The starting design was a minibinder of 74 residues, a small bundle of helices joined by short loops and ending in a loose tail. The model could not settle on how it sat against its target, the solute-binding subunit of a TAXI family TRAP transporter from Rhodospirillales (possibly one domain of it). Such subunits capture a solute and deliver it to a membrane transporter.

Target sequence: MNIRIGTSEVDGTFHRQGEAIASFLRKKYTVETKPMTGSSVGSALGLDSGELEFGFSASNWIGRALRGENPFDNPISLRMVAPANVGPMFFVVREDSKLYHINDMRGCRVAVNFRDSGMFQHTKTIFGILGISFDEFAPVYVGFEEGAEKLIKGEIDAQWQCPIPNPVMTKLANKLNVRVLEYGSGQLEEVIEKGKFYRQTTMHKGSFRGVLSDTKQVGVLNVIATHERVNSEQVKDFVVSMITNARELGKIEELFTGLNDLFSEIGKEGRSIIEPGCVRLHDGAVEAYREFGLL

Starting design: MNIRELIKEFAELLEQIKETGGKDKELFKKAIKVYEKIEKKIFKDDYDDYLKELEKLNDVEKLEKIKKNSFFRQ

Folding the sequences together gives this model.
């Protein structure tokens, strides 16, 4: 009874989340967390080869794998198992600026992360949907910490950030009064409609100093996925373990603090919550959710 | 080479670099070349702009940028 879970490298968040889940599964299974070169992409390939039974991934990579889109050479029959976490992606400005909405960034210096980052790819996708050309502002290609320092120094006007909790923003907000930008009328709905792997999420009041009310933002769901051929009893046991231990998982790993709420959301709004881009749940996962009255 | 073979080769090269304590410069050159092939498959049209920026970096800077790439962290 062996379960192998693909994760990020050992110092990554998926690895910490994988070890937390593994601690509960080891009551019934021999569980190995496997740091995968290429993280989401590596896990999809390991699921395809039979090296893994489960893998952590950002949900957009699961969709690419299912359709055989780059970098994948062939479709992979992946299935969704469970949510891991979601957090808002957001733009932060100095409070004394005149920026309040996404459209106000036109003509501004905006830190959008490294050119080869997933965060920059999200900016390209979101701005593409909204019709905002990169020629309409001055992109700055720096990481989260350097961007926060540039915001303090007045060298940029806005910075693209994630997730919540956010240690960088918590530290920044002790030094600088800040504001989080909001989407304009209809913009968030358009991004969610056209960006198949994006979801609306709430950035709660007090997420860091300067977040004065709940705001709606775009998030990407991180998930656990499996291959279609993986044994349904193992998949069911995996989901049952996550549901029954969701609160304790949140105590062990900060990125799971919202996990119980994610399962409740599935129960309230249906399976589309965990099937972004129409990537289907594994039959074993469906069985688990039904037993808990969540589907 | 397909993406599976490229990722496997890259992982093997990283292990060899670790085992040799980072002293074999040829392993770094090989790893960077394999990584560049992986990046081309992921980014396609955006890759040419990325290559121009990468060409401004020395091998140490390139490796540091590779370590920070979100592809390998998510």
């Amino acid at each position: 009874m062996n379960i192998r879970i693909g994760t990020s490298e050992v110092d990554g968040t998926f690895h910490r989340q994988g070890e937390a889940i593994a601690s509960f599964l080891r009551k019934k299974y021999t569980v190995e967390t496997k740091p995968m070169t290429g993280s989401s992409v590596g896990s999809a390939l390991g699921l395809d080869s039979g090296e893994l039974e489960f893998g952590f991934s950002a949900s957009n990579w699961i969709g690419r794998a299912l359709r055989g889109e780059n970098p994948f050479d062939n479709p992979i029959s992946l299935r969704m198992v469970a949510p891991a976490n979601v957090g808002p992606m957001f733009f932060v400005v100095r409070e004394d600026s005149k920026l309040y909405h996404i459209n106000d960034m036109r003509g501004c210096r905006v830190a959008v992360n490294f050119r080869d980052s997933g965060m920059f790819q999200h900016t390209k996708t979101i701005f593409g949907i909204l019709g905002i050309s990169f020629d309409e502002f001055a992109p700055v290609y720096v990481g989260f910490e350097e961007g926060a320092e540039k915001l303090i120094k007045g060298e940029i006007d806005a910075q693209w950030q994630c997730p919540i909790p956010n240690p960088v923003m918590t530290k920044l907000a002790n030094k600088l009064n800040v504001r989080v930008l909001e989407y304009g009328s209809g913009q968030l709905e358009e991004v969610i409609e056209k960006g198949k792997f994006y979801r609306q999420t709430t950035m709660h009041k007090g997420s860091f100093r300067g977040v004065l009310s709940d705001t709606k933002q775009v998030g990407v769901l991180n998930v656990i996925a499996t291959h279609e051929r993986v044994n349904s009893e193992q998949v069911k046991d995996f989901v049952v373990s996550m549901i029954t231990n969701a609160r304790e998982l949140g105590k062990i790993e900060e990125l799971f603090t919202g996990l119980n709420d994610l399962f409740s959301e599935i129960g309230k709004e249906g399976r589309s919550i965990i099937e972004p881009g129409c990537v289907r749940l594994h039959d074993g996962a469906v069985e688990a959710y039904r037993e808990f009255g969540l589907l | 080479m397909n993406i599976r073979e490229l990722i496997k080769e890259f992982a093997e090269l990283l292990e060899q670099i670790k085992e040799t304590g980072g002293k074999d410069k040829e392993l770094f050159k090989k790893a960077i070349k394999v990584y560049e092939k992986i990046e081309k498959k992921i980014f396609k049209d955006d890759y040419d702009d990325y290559l121009k920026e990468l060409e401004k970096l020395n091998d140490v800077e390139k490796l540091e940028k590779i370590k920070k790439n979100s592809f390998f962290r998510q």

Everything below, structures and outcomes alike, was computed; no effect has been tested at the bench. Each mutant was built on the best design so far and replaced it only if predicted to bind better.

The first mutation was K41F, near the end of the binder's second helix. It exchanged a long, positively charged side chain for a flat, greasy ring. With no trustworthy placement, K41 had no contacts to describe. Relative to the best design so far, K41F was predicted to make a poorer binder of the target, so the start was kept. F41 had no reliable placement either, and the contacts cannot say why it fared worse.

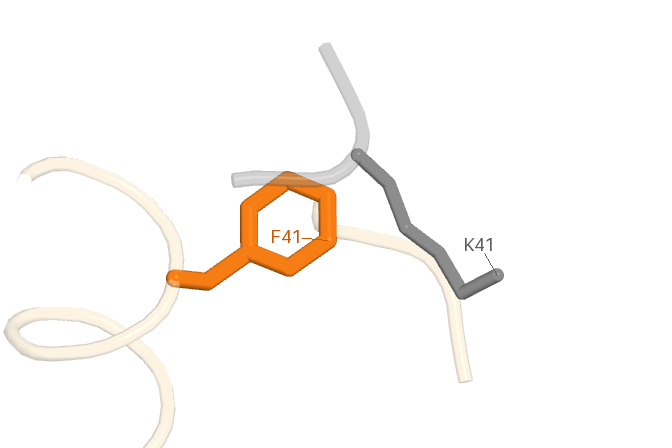
K41F, with the old side chain in gray and the new one in orange; no target residue (these would be blue) lies close enough to be drawn. Each close-up shows one of several predicted models, with close polar atoms joined by dashes; the text follows the consensus of the predictions, so the two can differ.

Next came I3W, at the beginning of the first helix, where a mid-sized greasy side chain gave way to a much larger aromatic one. I3 had no dependable contacts beforehand. Honestly, the I3W mutant looked like a step backward in the predictions, and the start was kept again. W3 was not placed with confidence, so its extra bulk can be suspected but not blamed.

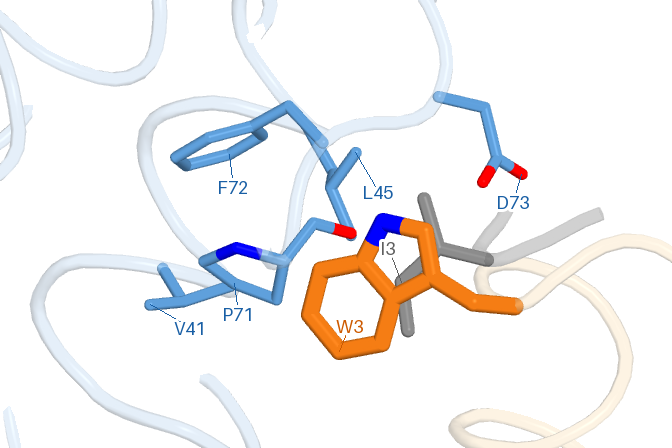
I3W, drawn with the target's V41, L45, P71, F72 and D73.

The third mutant joined two mutations, I42V/D48G. I42 sat beside K41 in the second helix; D48 sat in the loop leading to the third. Neither had a settled contact. Together they strengthened predicted binding by a large margin, and this mutant became the best design so far. The binder now had a confident placement. V42 rested against the target's W61 and P71, and its backbone hydrogen-bonded to N70; the backbone of G48 did the same with D116. Removing an acid near the target's acidic D116 may have helped, but the two mutations were never separated.

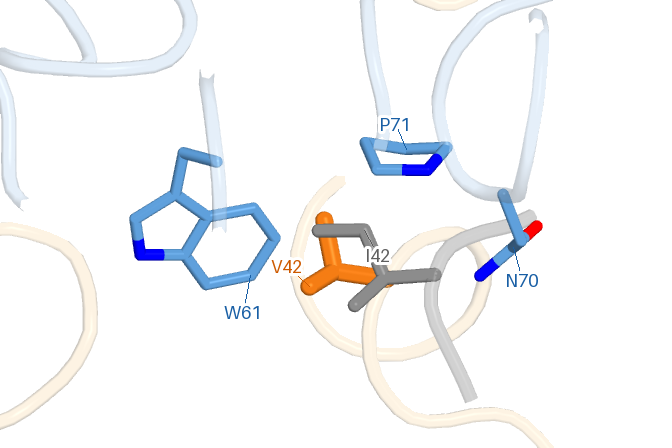
I42V, drawn with the target's W61, N70 and P71.

F43I changed the next residue along the second helix. F43 lay against the target's D116 and S117, and isoleucine kept the grease but lost the ring. From what the model said, F43I was likely to diminish binding severely, and the best design so far stayed as it was. The confident placement vanished, leaving no contacts to read for I43. The likely reason is that this spot needs the broad aromatic surface.

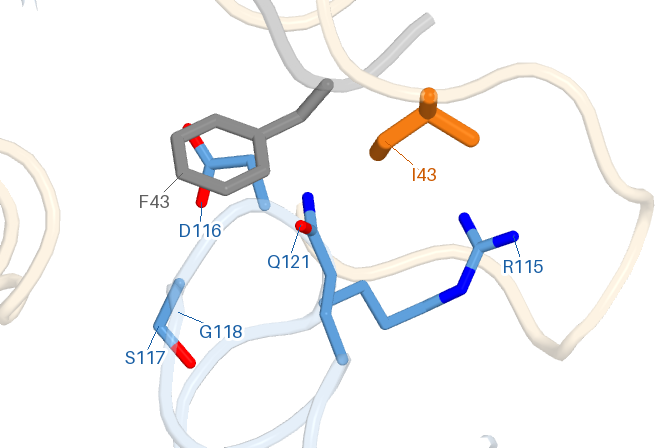
F43I, drawn with the target's R115, D116, S117, G118 and Q121.

F71G/R73K altered the tail. F71 touched the target's G38, while R73 had no steady partner. Glycine removed a whole aromatic side chain; lysine kept the positive charge in a different shape. For this variant the predicted affinity showed a large loss, and the best design so far was retained. Neither new residue was confidently placed. Losing the ring at 71 is a reasonable suspect, but the pair cannot be untangled.

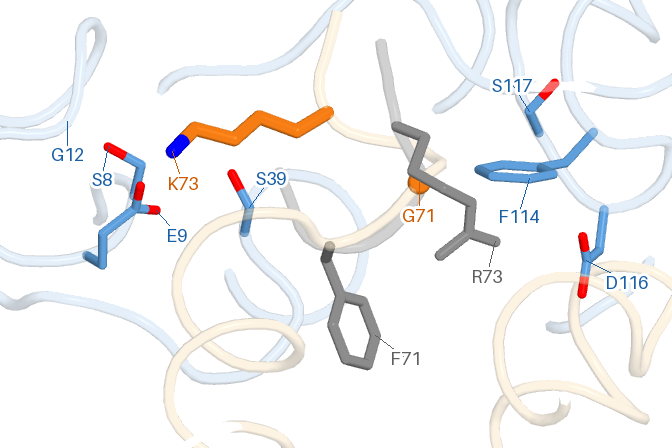
F71G and R73K, drawn with the target's S8, E9, G12, S39, F114, D116 and S117.

F43S/E53F returned to F43, still against D116 and S117, and added a change in the third helix. There E53 touched the target's F114 but sat near E146, another negative charge. The mutant put a small polar group at 43 and an aromatic ring at 53. Relative to the best design so far, it was predicted to be a far poorer binder, and it was dropped. The placement was lost again. That fits a need for an aromatic at 43, as F43I suggested, though E53F may have contributed.

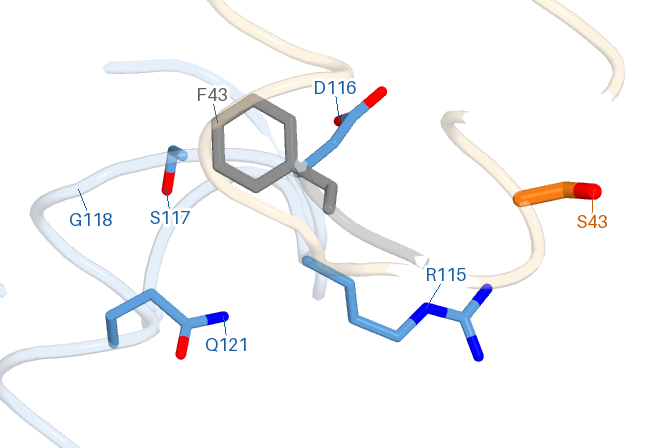
F43S, drawn with the target's R115, D116, S117, G118 and Q121.

N2R worked at the binder's front end, in the loop before the first helix. N2 only grazed the target's D73, and arginine offered a longer, positively charged side chain. Honestly, the N2R mutant looked like a wash in the predictions, so the best design so far was unchanged. R2 did lie more firmly against D73, K41 touched P71, and the backbone of R73 hydrogen-bonded to S39, but F71 let go of G38. Perhaps these shifts offset one another.

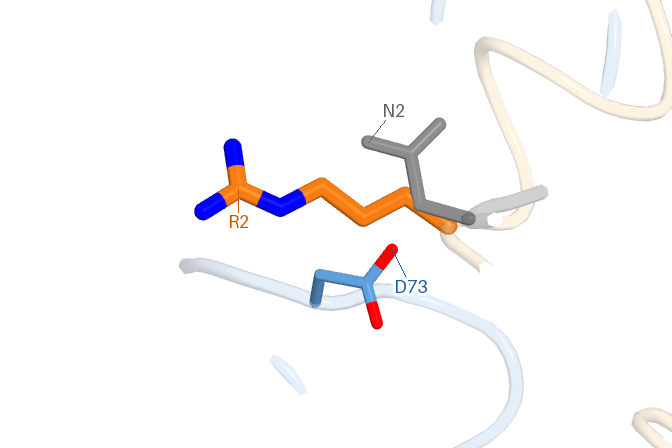
N2R, drawn with the target's D73.

Q74Y changed the binder's last residue, at the tip of the tail. Q74 had no steady contact with the target, and tyrosine brought a large aromatic ring. The mutation strengthened predicted binding, and the mutant became the best design so far. Y74 settled against the target's F14, and its backbone hydrogen-bonded to S39 and S40; the neighboring R73 backbone also bonded to S39. Aromatic contact with F14 is the likely gain, along with a better-anchored tail.

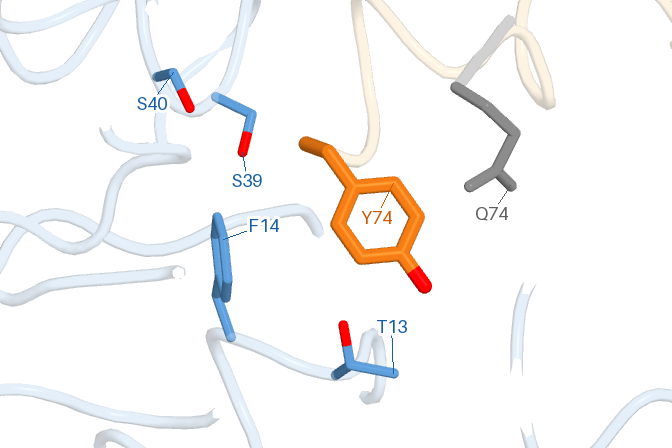
Q74Y, drawn with the target's T13, F14, S39 and S40.

L51E placed a negative charge in the third helix, where L51 had only brushed the target's D116. From what the model said, L51E was likely to diminish binding greatly, and it was not carried forward. E51 had no steady contact. Y50 lost its backbone hydrogen bond to D116 and E53 left F114, while F43 reached Q121, N69 met D116 and S70 hydrogen-bonded to the backbone of G118. An added acid near D116 probably suited this region poorly.

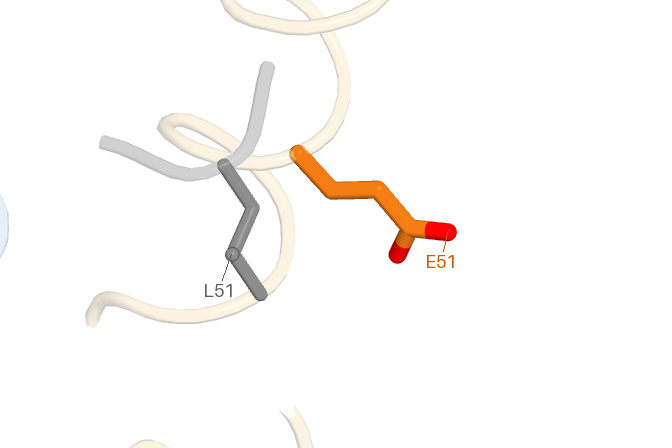
L51E, with no target residue close enough to be drawn.

L51I/E53I revisited that helix with greasy side chains. L51 still brushed D116, and E53 still touched F114 with E146 close by. For this variant the predicted affinity again showed a large loss, and the best design so far stood. I51 and I53 kept the contacts with D116 and F114, and the like charges near E146 were gone. Elsewhere, however, D46 lost its hydrogen bond to Q121 and its salt bridge with K124. That loss may explain the result, but not which mutation caused it.

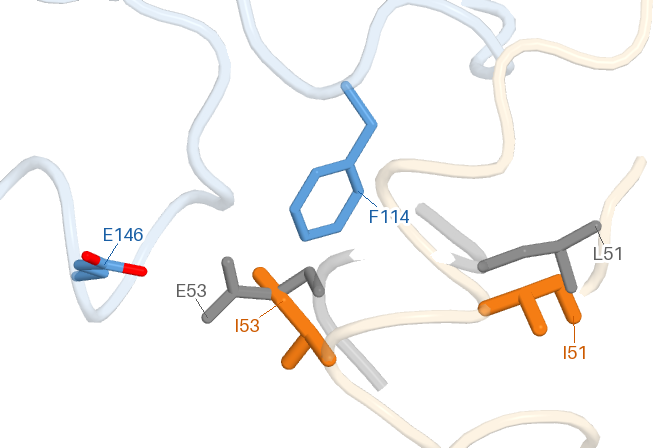
L51I and E53I, drawn with the target's F114 and E146.

N2R was then tried again, now in a binder that already carried Y74. As before, N2 merely grazed the target's D73. This time, relative to the best design so far, N2R was predicted to make a better binder of the target, and it was kept. R2 lay against D73, where opposite charges plausibly helped. The contacts do not show why the same mutation had gained nothing earlier; the background had changed, and its effect with it.

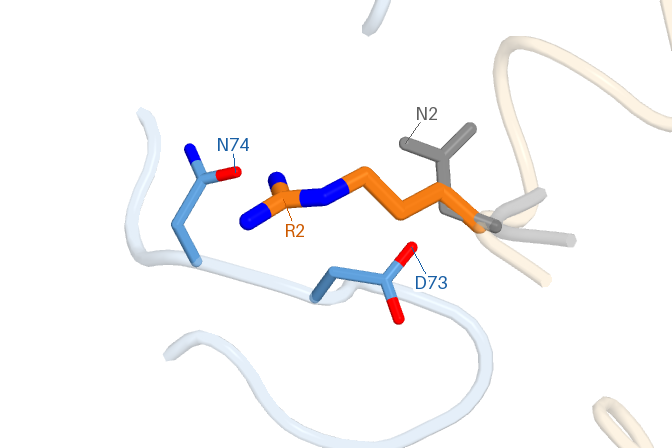
N2R in the Y74 background, drawn with the target's D73 and N74.

D49E/K65E changed two charged residues. At the start of the third helix, D49 touched F114 and R115 and formed a salt bridge with R115, despite lying near D116. In the fourth helix, K65 formed a salt bridge with the target's E145. Honestly, this mutant looked like a large step backward in the predictions, and it was set aside. E49 still touched R115 but without the salt bridge, and E65 had no steady contact. Losing two charge pairs is a likely reason, with no way to divide the blame.

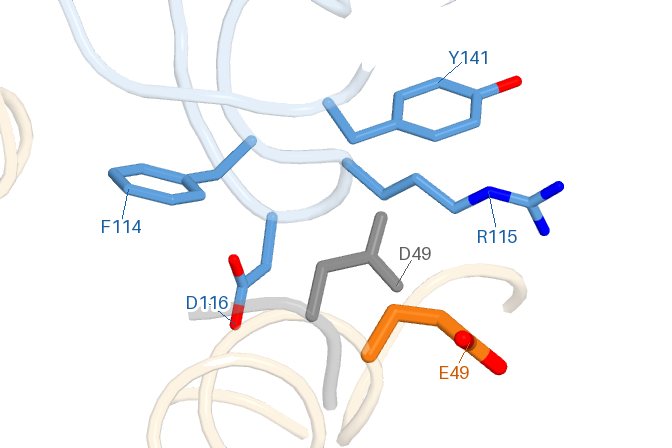
D49E, drawn with the target's F114, R115, D116 and Y141.

K41V returned to position 41, now with its contacts visible: K41 formed a salt bridge with the target's D73, and its backbone hydrogen-bonded to N70. Valine is short and uncharged. K41V weakened predicted binding, and lysine stayed. The backbone bond to N70 survived, but the salt bridge did not, and I3 lost its contacts with L45 and D73. The missing positive charge is the probable cause.

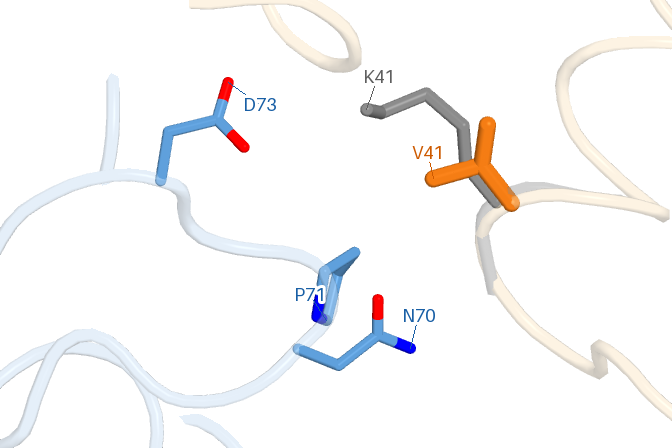
K41V, drawn with the target's N70, P71 and D73.

Y50E gave the third helix another acid. Y50 lay against F114, and its backbone hydrogen-bonded to D116. From what the model said, Y50E was likely to diminish binding strongly, so the best design so far stayed in place. E50 kept both contacts but brought its negative charge close to D116, and the G48 backbone lost its bond there. Repulsion between like charges is the likely reason.

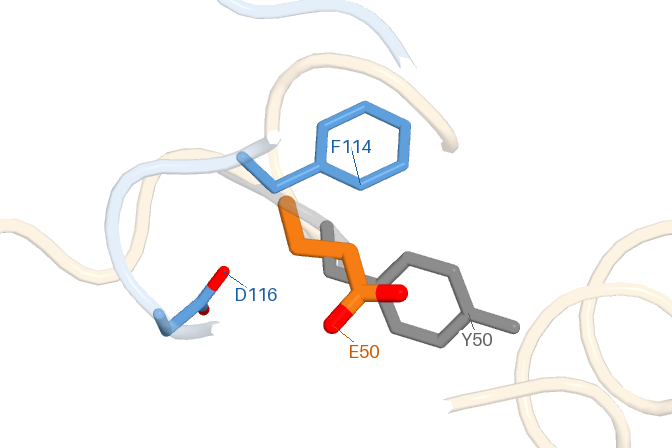
Y50E, drawn with the target's F114 and D116.

The overall best was therefore the start carrying N2R/I42V/D48G/Q74Y, predicted to bind far better than the original and placed with confidence.

Final design: MRIRELIKEFAELLEQIKETGGKDKELFKKAIKVYEKIEKKVFKDDYGDYLKELEKLNDVEKLEKIKKNSFFRY

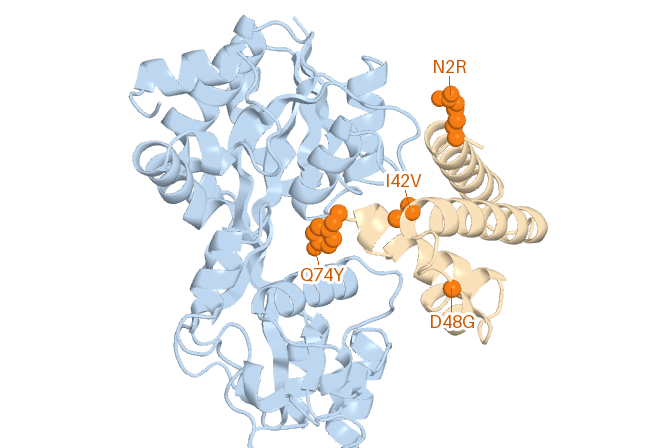
The whole final complex, with the target in pale blue, the binder in pale orange and the side chains that differ from the start as orange spheres.

Taken together, the predictions favor a binder that matches this target's mix of acidic and aromatic residues. Near the target's D73 they favor positive charge: arginine at 2, once the tail was in place, and lysine at 41, where both phenylalanine and valine did worse. Position 43 calls for an aromatic ring against D116 and S117, and position 74 for one against F14. Y50 is best left neutral and aromatic, and L51 should not become an acid, because D116 is close to both. V42 and G48 helped as a pair, and D49 and K65, paired with the target's R115 and E145, are best left alone, though their separate shares are unknown. The same doubt covers F71 with R73, and E53, which was never changed on its own. I3 is better not enlarged to tryptophan. Above all, the predictions warn against new acids beside D116 and against trading away F43's ring or K41's charge.